Mutations in a Small Helical Binder for a DUF1249 Domain Protein

The target is a DUF1249 domain-containing protein from a gammaproteobacterium, and the binder is a helical miniprotein of 80 residues.

Target sequence: MKTLPKTSTHLNVCGSNFFKLRKLLQDFEGPRKSFEKSISKNEKVLIKFNLLSKTKHTLTYEVKHIHPEDSLNDFLIRFCVFIDAKMVEVISFQGEKPFPFYIKNKSVLQSSDEKHQQNTFFFDLLENLLTFAEEIIE

Starting binder, the first template: SLLEILKRYHKIFLELLEKGDYEEFAKEFFRFLREFKEELEKSGNEELKKIYDSYPISPDDGHNHPPHFYPLKDFVEENE

Backbone model:
């Protein structure tokens, strides 16, 4: 018997990311939300979410991870939120990550492995933000 | 019509996703892709064909899910 394990795994990640994101962004209220997270005693990173576009069924966002003194760890993720399906999917990634499985060619169409890796990274990012980040007012 | 196909499969997909029946969802998604392609060819919409052709058709790719459905639906609804 052949199942579709990659599809099922991907859909589970996308669904989990939706609920984490909805919680973090307070039901997608407003076009911008920013966070800061301490990485050491005197070192903080800035995380900025911006709504890029909205259609009837889809929100398109970007999130920027900004390290003020070490731009080598900066990244930008663009992602789509599908409200009716309660799903989130990463559509592009720019930058380097501290984790070993970064995608380096961000303008190229994603393979299934790259798509899964990026959405799993987004899962980890959202968990980290929900646990350790504090919202800031700009 | 393209819009009627999208409306019908949208309802089917939401029901299957709510039940967590991802195996049946994937099967229905392939059926949707074939049915949509057939109607798309009749329409002659070259811009929509480019969007459709950007999708791989492998059942194991993780591309037979709502994220690939909604760009098609958004396009058709905005141009209808």

Every structure and every binding effect described here is computed, not measured, and would need experiments to confirm it.

The first variant carries two mutations, Leu17Glu and Pro67Ser. In the template, Leu17 sits on helix 1 and only grazes the target's Ala85 and Met87, while Pro67, on helix 4, rests against the target's Phe82 and Glu89. Under Leu17Glu and Pro67Ser, affinity for the target is predicted to go down, and by a large margin. The template is kept. The model does not place the variant reliably, so no new contacts can be read. Glu17 probably brings an unwelcome charge to a nonpolar spot, but the pair does not show which mutation does the harm.

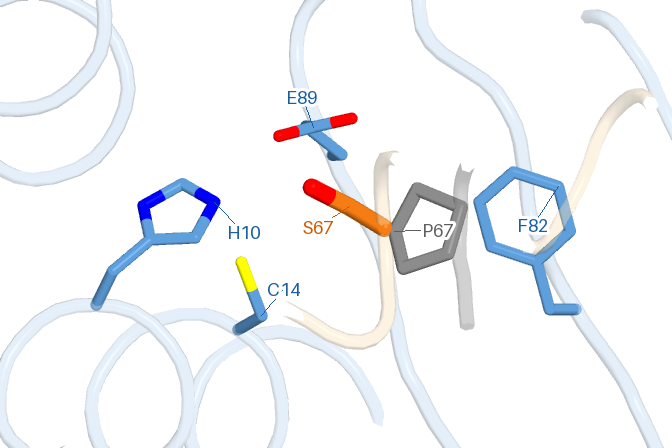
Pro67Ser laid onto the template's pose, with the old side chain in gray, the new one in orange and the target's residues, including Phe82 and Glu89, in blue. Only one of the repeated predictions is pictured each time, with dashes for its possible hydrogen bonds; the text goes by what most predictions agree on, which may be fewer bonds.

A second variant pairs Pro66Met with Tyr70Leu, both on helix 4. Pro66 touches the target's Ala85, and Tyr70 lies against His57, Phe82 and Ala85. Given Pro66Met and Tyr70Leu, the model would expect binding that is plainly diminished, so the template stands. The new side chains have no dependable position. Tyr70Leu removes an aromatic ring that had three target neighbors, which may be part of the cost, though the effect of Met66 cannot be separated from it.

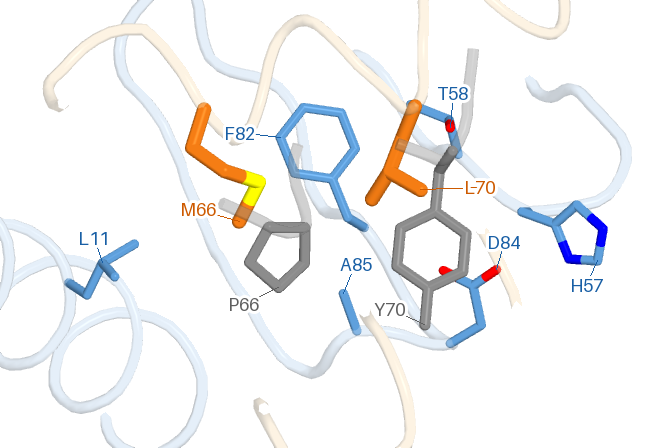
Pro66Met and Tyr70Leu, shown with target residues Leu11, His57, Phe82 and Ala85.

This variant combines Leu17Met on helix 1 with Asp74Gly on helix 4. Leu17 makes only light contact with the target's Ala85 and Met87. Asp74 does more, forming a hydrogen bond to the target's Thr55 and packing against it. Judged against the template, Leu17Met with Asp74Gly confers diminished predicted binding, a clear step down, and is not carried forward. The interface is not modelled with confidence. Glycine has no side chain with which to replace the hydrogen bond, a likely contributor, but the two mutations are not tested apart here.

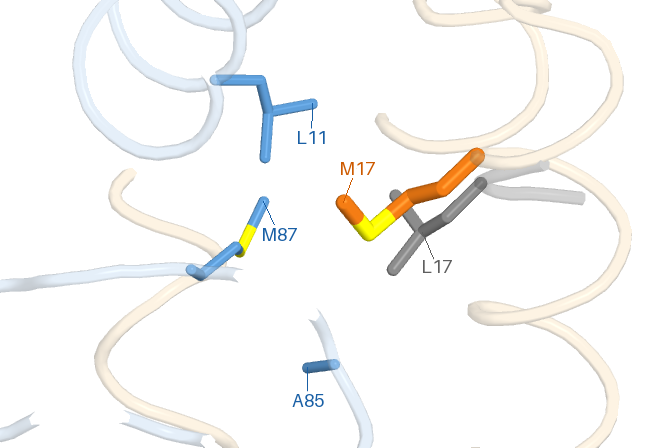
Leu17Met, shown with target residues Leu11, Ala85 and Met87.

Here Leu14Tyr is joined to Pro67Gln. Leu14, on helix 1, packs against the target's Asp84 and Ala85, and Pro67 again covers Phe82 and Glu89. Bottom line on Leu14Tyr and Pro67Gln: much poorer predicted binding, and the template is unchanged. The variant's contacts cannot be assigned. One plausible factor is size, since tyrosine is considerably bulkier than the leucine it replaces, but Gln67 may contribute as much or more.

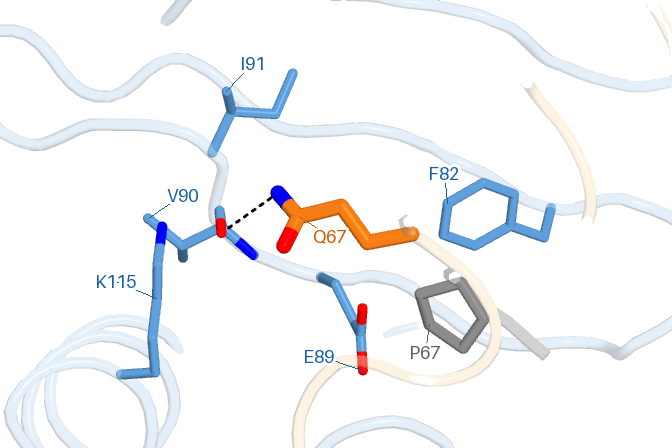
Pro67Gln, shown with target residues Phe82, Glu89 and Lys115.

A single mutation, Lys73Arg, comes under test on helix 4, where Lys73 packs against the target's His57. Probably, Lys73Arg leaves the binder binding the target less tightly, by a plain margin in the prediction, and the template remains. No trustworthy set of contacts comes with the result. Arginine keeps the positive charge, so loss of charge cannot be the explanation, and the contacts offer no other.

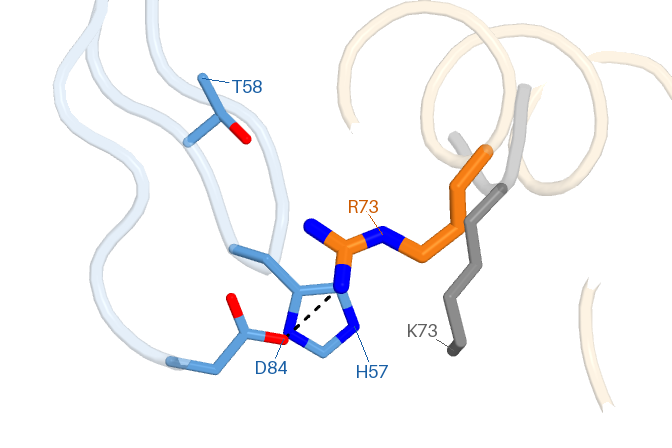
Lys73Arg, shown with target residues His57, Thr58 and Asp84.

Two acidic residues of helix 4 change together in Asp74Ala and Glu78Asp. Asp74 holds the target's Thr55 through a hydrogen bond and packing, whereas Glu78 has no steady contact with the target. For this binder, Asp74Ala with Glu78Asp hinders predicted binding severely, so the template is retained. The resulting pose is too uncertain to interpret. Alanine cannot make the side-chain hydrogen bond that aspartate makes, which probably matters, although Glu78Asp is not excluded as a contributor.

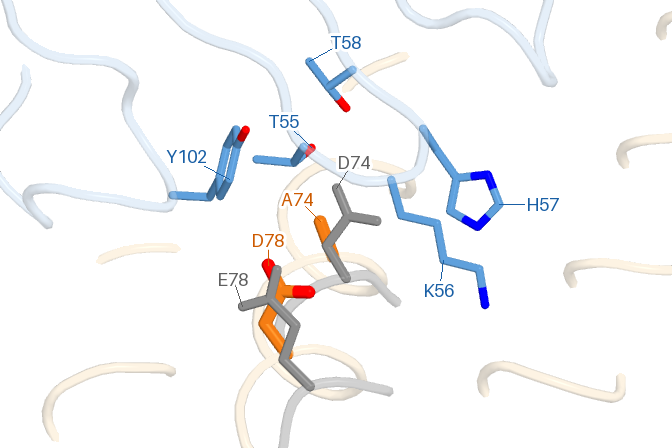
Asp74Ala and Glu78Asp, shown with target residues Thr55, Lys56, His57 and Thr58.

The mutation His63Phe falls in the loop leading into helix 4, where the binder's His63 packs against the target's Lys115. Under His63Phe, affinity for the target is predicted to hold steady, and the template is not replaced. Phe63 keeps the contact with Lys115 and adds the target's His10, Ser112 and His116. The larger set of neighbors brings no predicted gain, and the contacts alone do not say why.

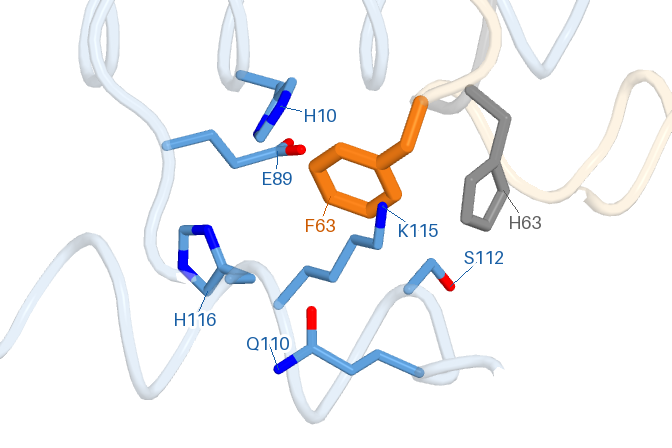
His63Phe, shown with target residues His10, Ser112, Lys115 and His116.

Tyr70 is now changed by itself, as Tyr70Asp. In the template its ring lies against the target's His57, Phe82 and Ala85. Given Tyr70Asp, the model would expect binding that is greatly diminished, and the template stays in place. The new contacts are not resolved with confidence. Aspartate is small and charged, so it most likely cannot fill the role of an aromatic ring beside Phe82 and Ala85.

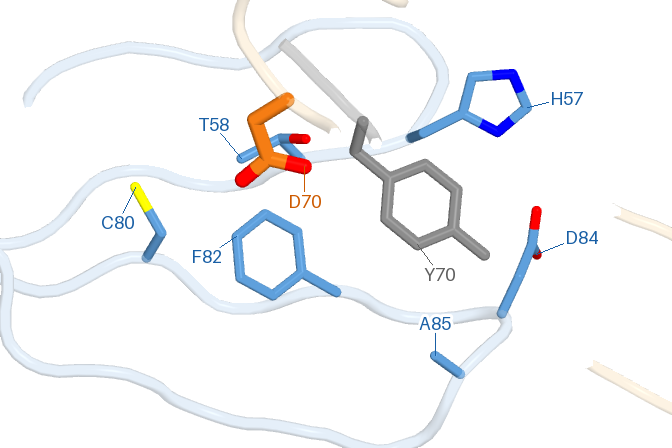
Tyr70Asp laid onto the template's pose, shown with target residues His57, Phe82 and Ala85.

A gentler change at the same position is Tyr70Phe, which keeps the ring and removes only the hydroxyl group. The template contacts at stake are the same three: the target's His57, Phe82 and Ala85. Judged against the template, Tyr70Phe confers diminished predicted binding, a plain loss, and is set aside. The model gives no reliable placement for Phe70. The ring alone is apparently not enough, which suggests that the hydroxyl contributes, although the template's listed contacts show only packing.

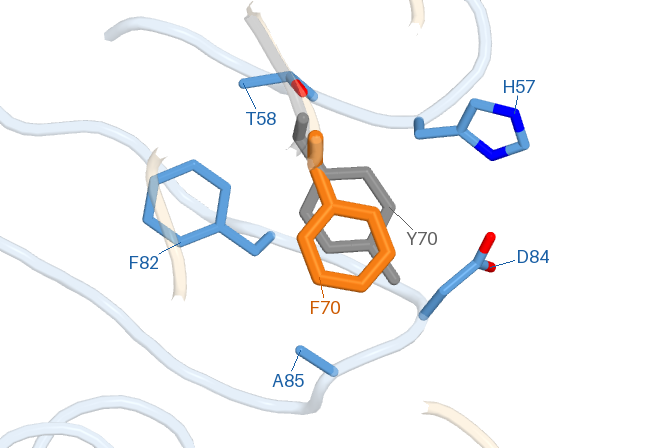
Tyr70Phe, shown with target residues His57, Phe82 and Ala85.

On helix 1, the variant His10Tyr replaces a binder histidine that packs against the target's Asp84. Bottom line on His10Tyr: plainly poorer predicted binding, with the template kept. The position of Tyr10 is not settled by the model. Histidine can carry a positive charge, which would suit a neighboring aspartate, and tyrosine cannot. That is a reasonable inference for the loss, not a demonstrated cause.

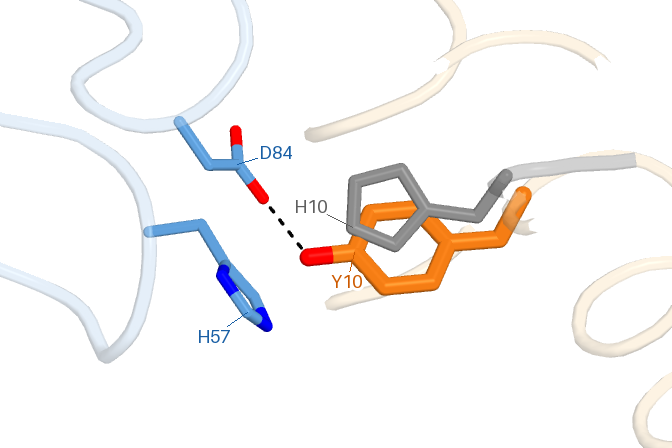
His10Tyr, shown with target residues His57 and Asp84.

Helix 4 takes two mutations at once, Pro71Gly and Lys73Leu. Pro71 has no steady contact with the target, and Lys73 packs against the target's His57. Probably, Pro71Gly with Lys73Leu leaves the binder binding the target much more tightly, as the model predicts, and this variant becomes the new template. Leu73 still packs against His57, and Gly71 still touches nothing steadily. Elsewhere the binder's His65 loses the target's His10 and Leu11, and Pro66 loses Ala85, so the contacts do not account for the gain. The uncharged Leu73 may suit His57 better than lysine, but the credit cannot be divided between the two mutations.

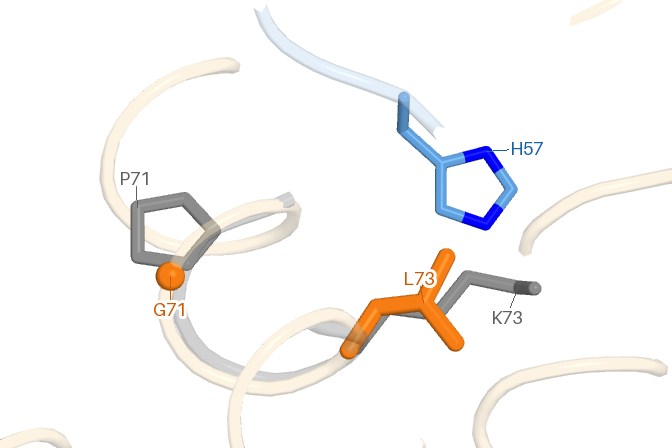
Pro71Gly and Lys73Leu, shown with target residue His57.

With that template, Gly62Tyr and Asn64Pro are introduced around the start of helix 4. Gly62, in the loop, lightly touches the target's Thr7, and Asn64 has no steady contact. For this binder, Gly62Tyr with Asn64Pro is predicted to be binding-neutral, and the template does not change. Tyr62 still only brushes Thr7, while Pro64 now packs against it. The whole pose shifts: the binder's His10 exchanges packing on Asp84 for a hydrogen bond to it, Tyr22 gains a hydrogen bond to Asn12, and His63 meets Lys6. These gains carry no predicted benefit overall, perhaps because the shift has costs that the contacts do not reveal.

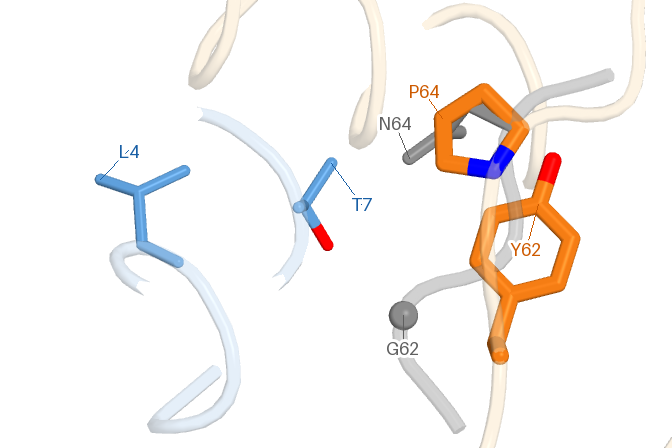
Gly62Tyr and Asn64Pro, shown with target residues Leu4 and Thr7.

His10Tyr returns, this time on the new template and together with Gly62Leu. The binder's His10 packs against the target's Asp84, and Gly62 makes slight contact with Thr7. Under His10Tyr and Gly62Leu, affinity for the target is predicted to go down sharply, so the template holds. No contacts can be read with confidence. The loss of a histidine beside Asp84 is again a candidate reason, but Leu62 may add to the damage.

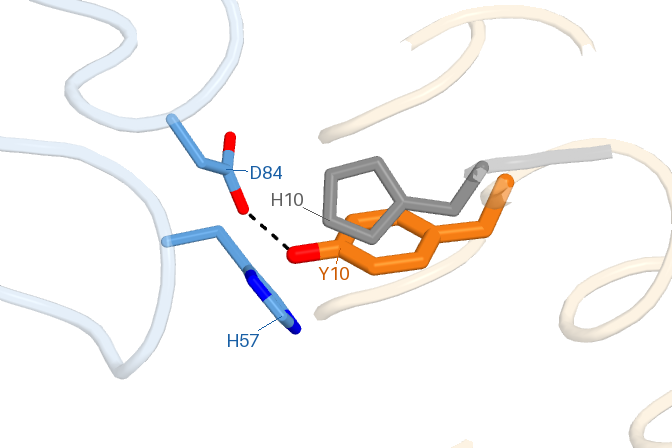
His10Tyr, shown with target residues His57 and Asp84.

Asp74Trp tests position 74 without a partner. In the current template, Asp74 on helix 4 hydrogen-bonds to the target's Thr55 and Thr58 and also packs against Thr55. Given Asp74Trp, the model would expect binding that is greatly diminished, and the mutation is not kept. Trp74 still packs against Thr55, but both hydrogen bonds are gone, and the binder's His10 loses its contact with Asp84. Losing the polar links to two threonines is the likeliest reason, since packing on Thr55 survives.

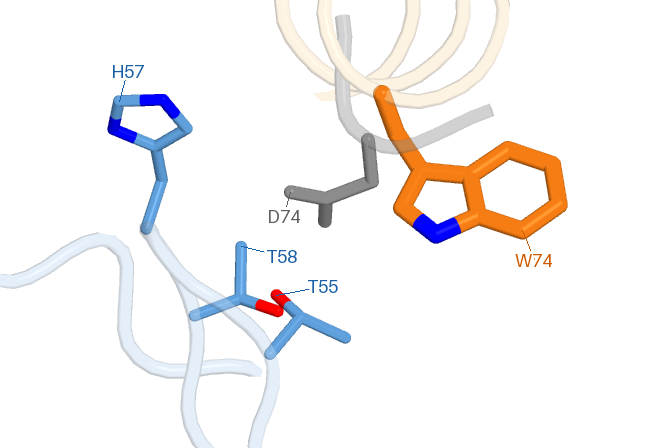
Asp74Trp, shown with target residues Thr55, His57 and Thr58.

In Leu14Trp, a helix 1 leucine that packs against the target's Asp84 and Ala85 gives way to the largest natural side chain. Judged against the template, Leu14Trp confers much diminished predicted binding, and the template is retained. The model finds no pose that can be relied on. Tryptophan is probably too bulky for a place that leucine fills, and here no second mutation shares the blame.

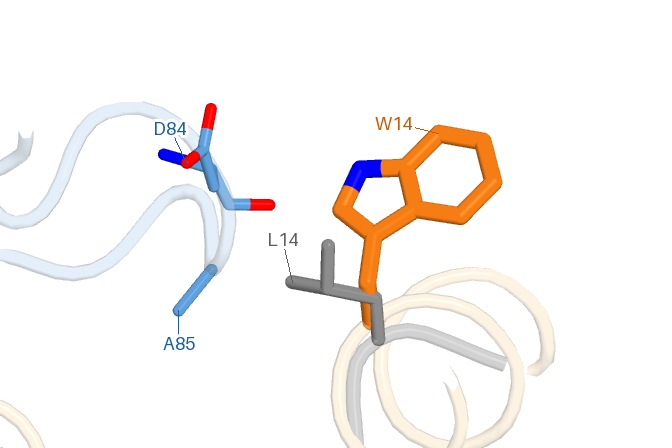
Leu14Trp, shown with target residues Asp84 and Ala85.

Ala26Pro on helix 2 is combined with Gly71Lys on helix 4. Ala26 lightly touches the target's Leu4 and Thr7, and Gly71 has no steady contact. Bottom line on Ala26Pro and Gly71Lys: plainly poorer predicted binding, leaving the template as it was. Pro26 packs against Thr7 and Lys71 touches nothing steadily, but the binder's His10 loses Asp84 and Asp74 loses its hydrogen bond to Thr58. Proline tends to disturb helices, which may be relevant, yet the pair leaves the cause open.

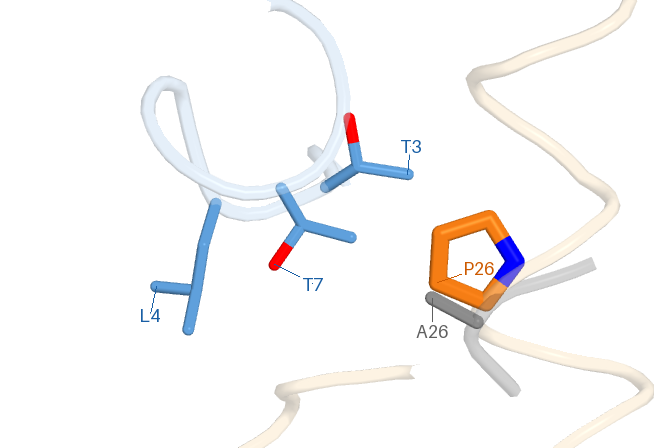
Ala26Pro, shown with target residues Thr3, Leu4 and Thr7.

Position 66 on helix 4 is changed alone in Pro66Ile. In this template, Pro66 packs against the target's Leu11, Phe82 and Met87. Probably, Pro66Ile leaves the binder binding the target more tightly, a plain improvement in the prediction, and the variant becomes the template. Ile66 keeps Phe82 and Met87 but gives up Leu11. Isoleucine offers a larger nonpolar side chain than proline, which plausibly suits the two greasy neighbors that remain.

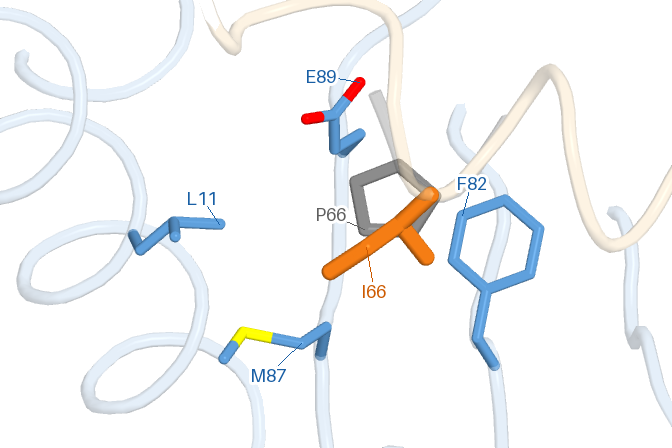
Pro66Ile, shown with target residues Leu11, Phe82, Met87 and Glu89.

Lys27Arg exchanges one positively charged residue for another on helix 2, at a position with no steady target contact. For this binder, Lys27Arg is predicted to be binding-neutral, so the template stays. Arg27 also makes no steady contact. Around it, the binder's Glu23 gains Thr3 and Asp61 gains Leu4 and Pro5, while Phe25 loses Leu11. A conservative swap away from the target would be expected to matter little.

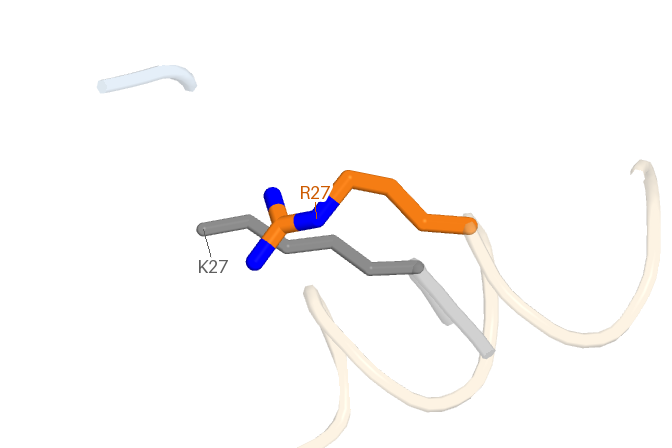
Lys27Arg, with no target residue close enough to be drawn.

Glu77Leu removes a charge from helix 4, where Glu77 forms a salt bridge with the target's Lys56 and a hydrogen bond to His57. Under Glu77Leu, affinity for the target is predicted to go down by a plain margin, and the template is kept. Leu77 only skims Lys56 and His57. A nonpolar side chain cannot pair with a lysine's charge, which fits the loss.

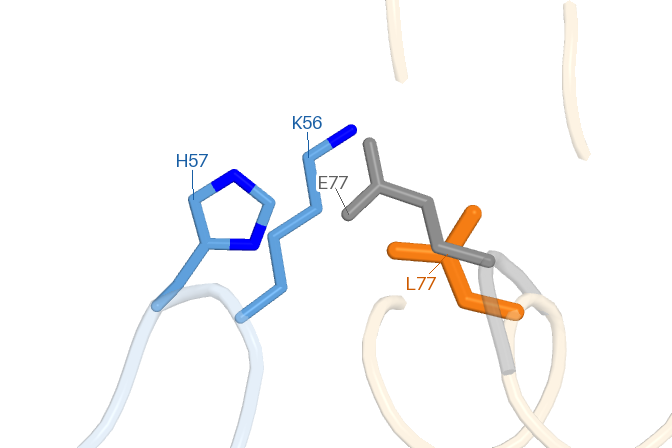
Glu77Leu, shown with target residues Lys56 and His57.

The best design overall is therefore the one carrying Pro66Ile, Pro71Gly and Lys73Leu, predicted to bind far more tightly than the starting binder.

Final sequence: SLLEILKRYHKIFLELLEKGDYEEFAKEFFRFLREFKEELEKSGNEELKKIYDSYPISPDDGHNHIPHFYGLLDFVEENE

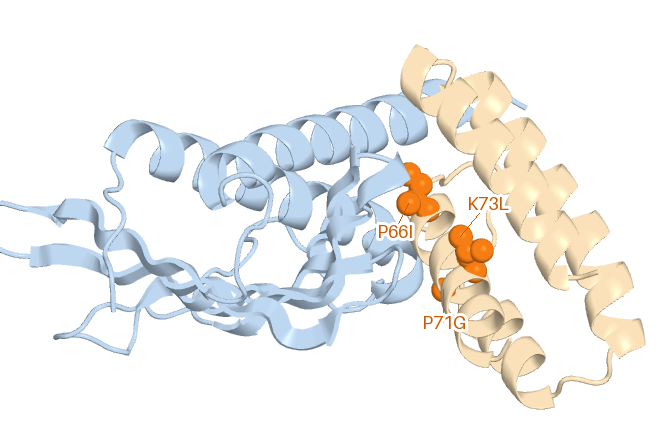
The whole final complex, with the target in pale blue, the binder in pale orange and the side chains that differ from the start as orange spheres.

The predictions favor a binder whose helix 4 does two jobs. On one stretch it offers nonpolar and aromatic surface to the target's Phe82, Ala85 and Met87. Isoleucine is favored over proline at position 66. Tyrosine is favored at 70, where phenylalanine and aspartate each lose predicted affinity alone. Proline looks best kept at 67, since serine and glutamine both appear in much weaker variants, though always beside another mutation. Farther along, the helix needs polar groups: aspartate at 74 for Thr55 and Thr58, and glutamate at 77 for Lys56 and His57. Between them, leucine at 73 packs on His57 and arginine is disfavored, but leucine's benefit was seen only together with glycine at 71.

On helix 1, the predictions favor leucine at 14, facing Asp84 and Ala85, and advise against tryptophan there. Leucine at 17 also seems worth keeping, though glutamate and methionine were tried only in pairs. Histidine is preferred to tyrosine at 10. Tyr22 and Phe25 on helix 2 meet Leu11 in the final model, but neither was mutated, so their importance is untested. Positions 27 and 63 tolerate the single changes tried, and extra contacts at 63 bring no predicted gain. What to avoid, then, is charge placed against the nonpolar patch, excess bulk at position 14, and the loss of the acidic groups at 74 and 77.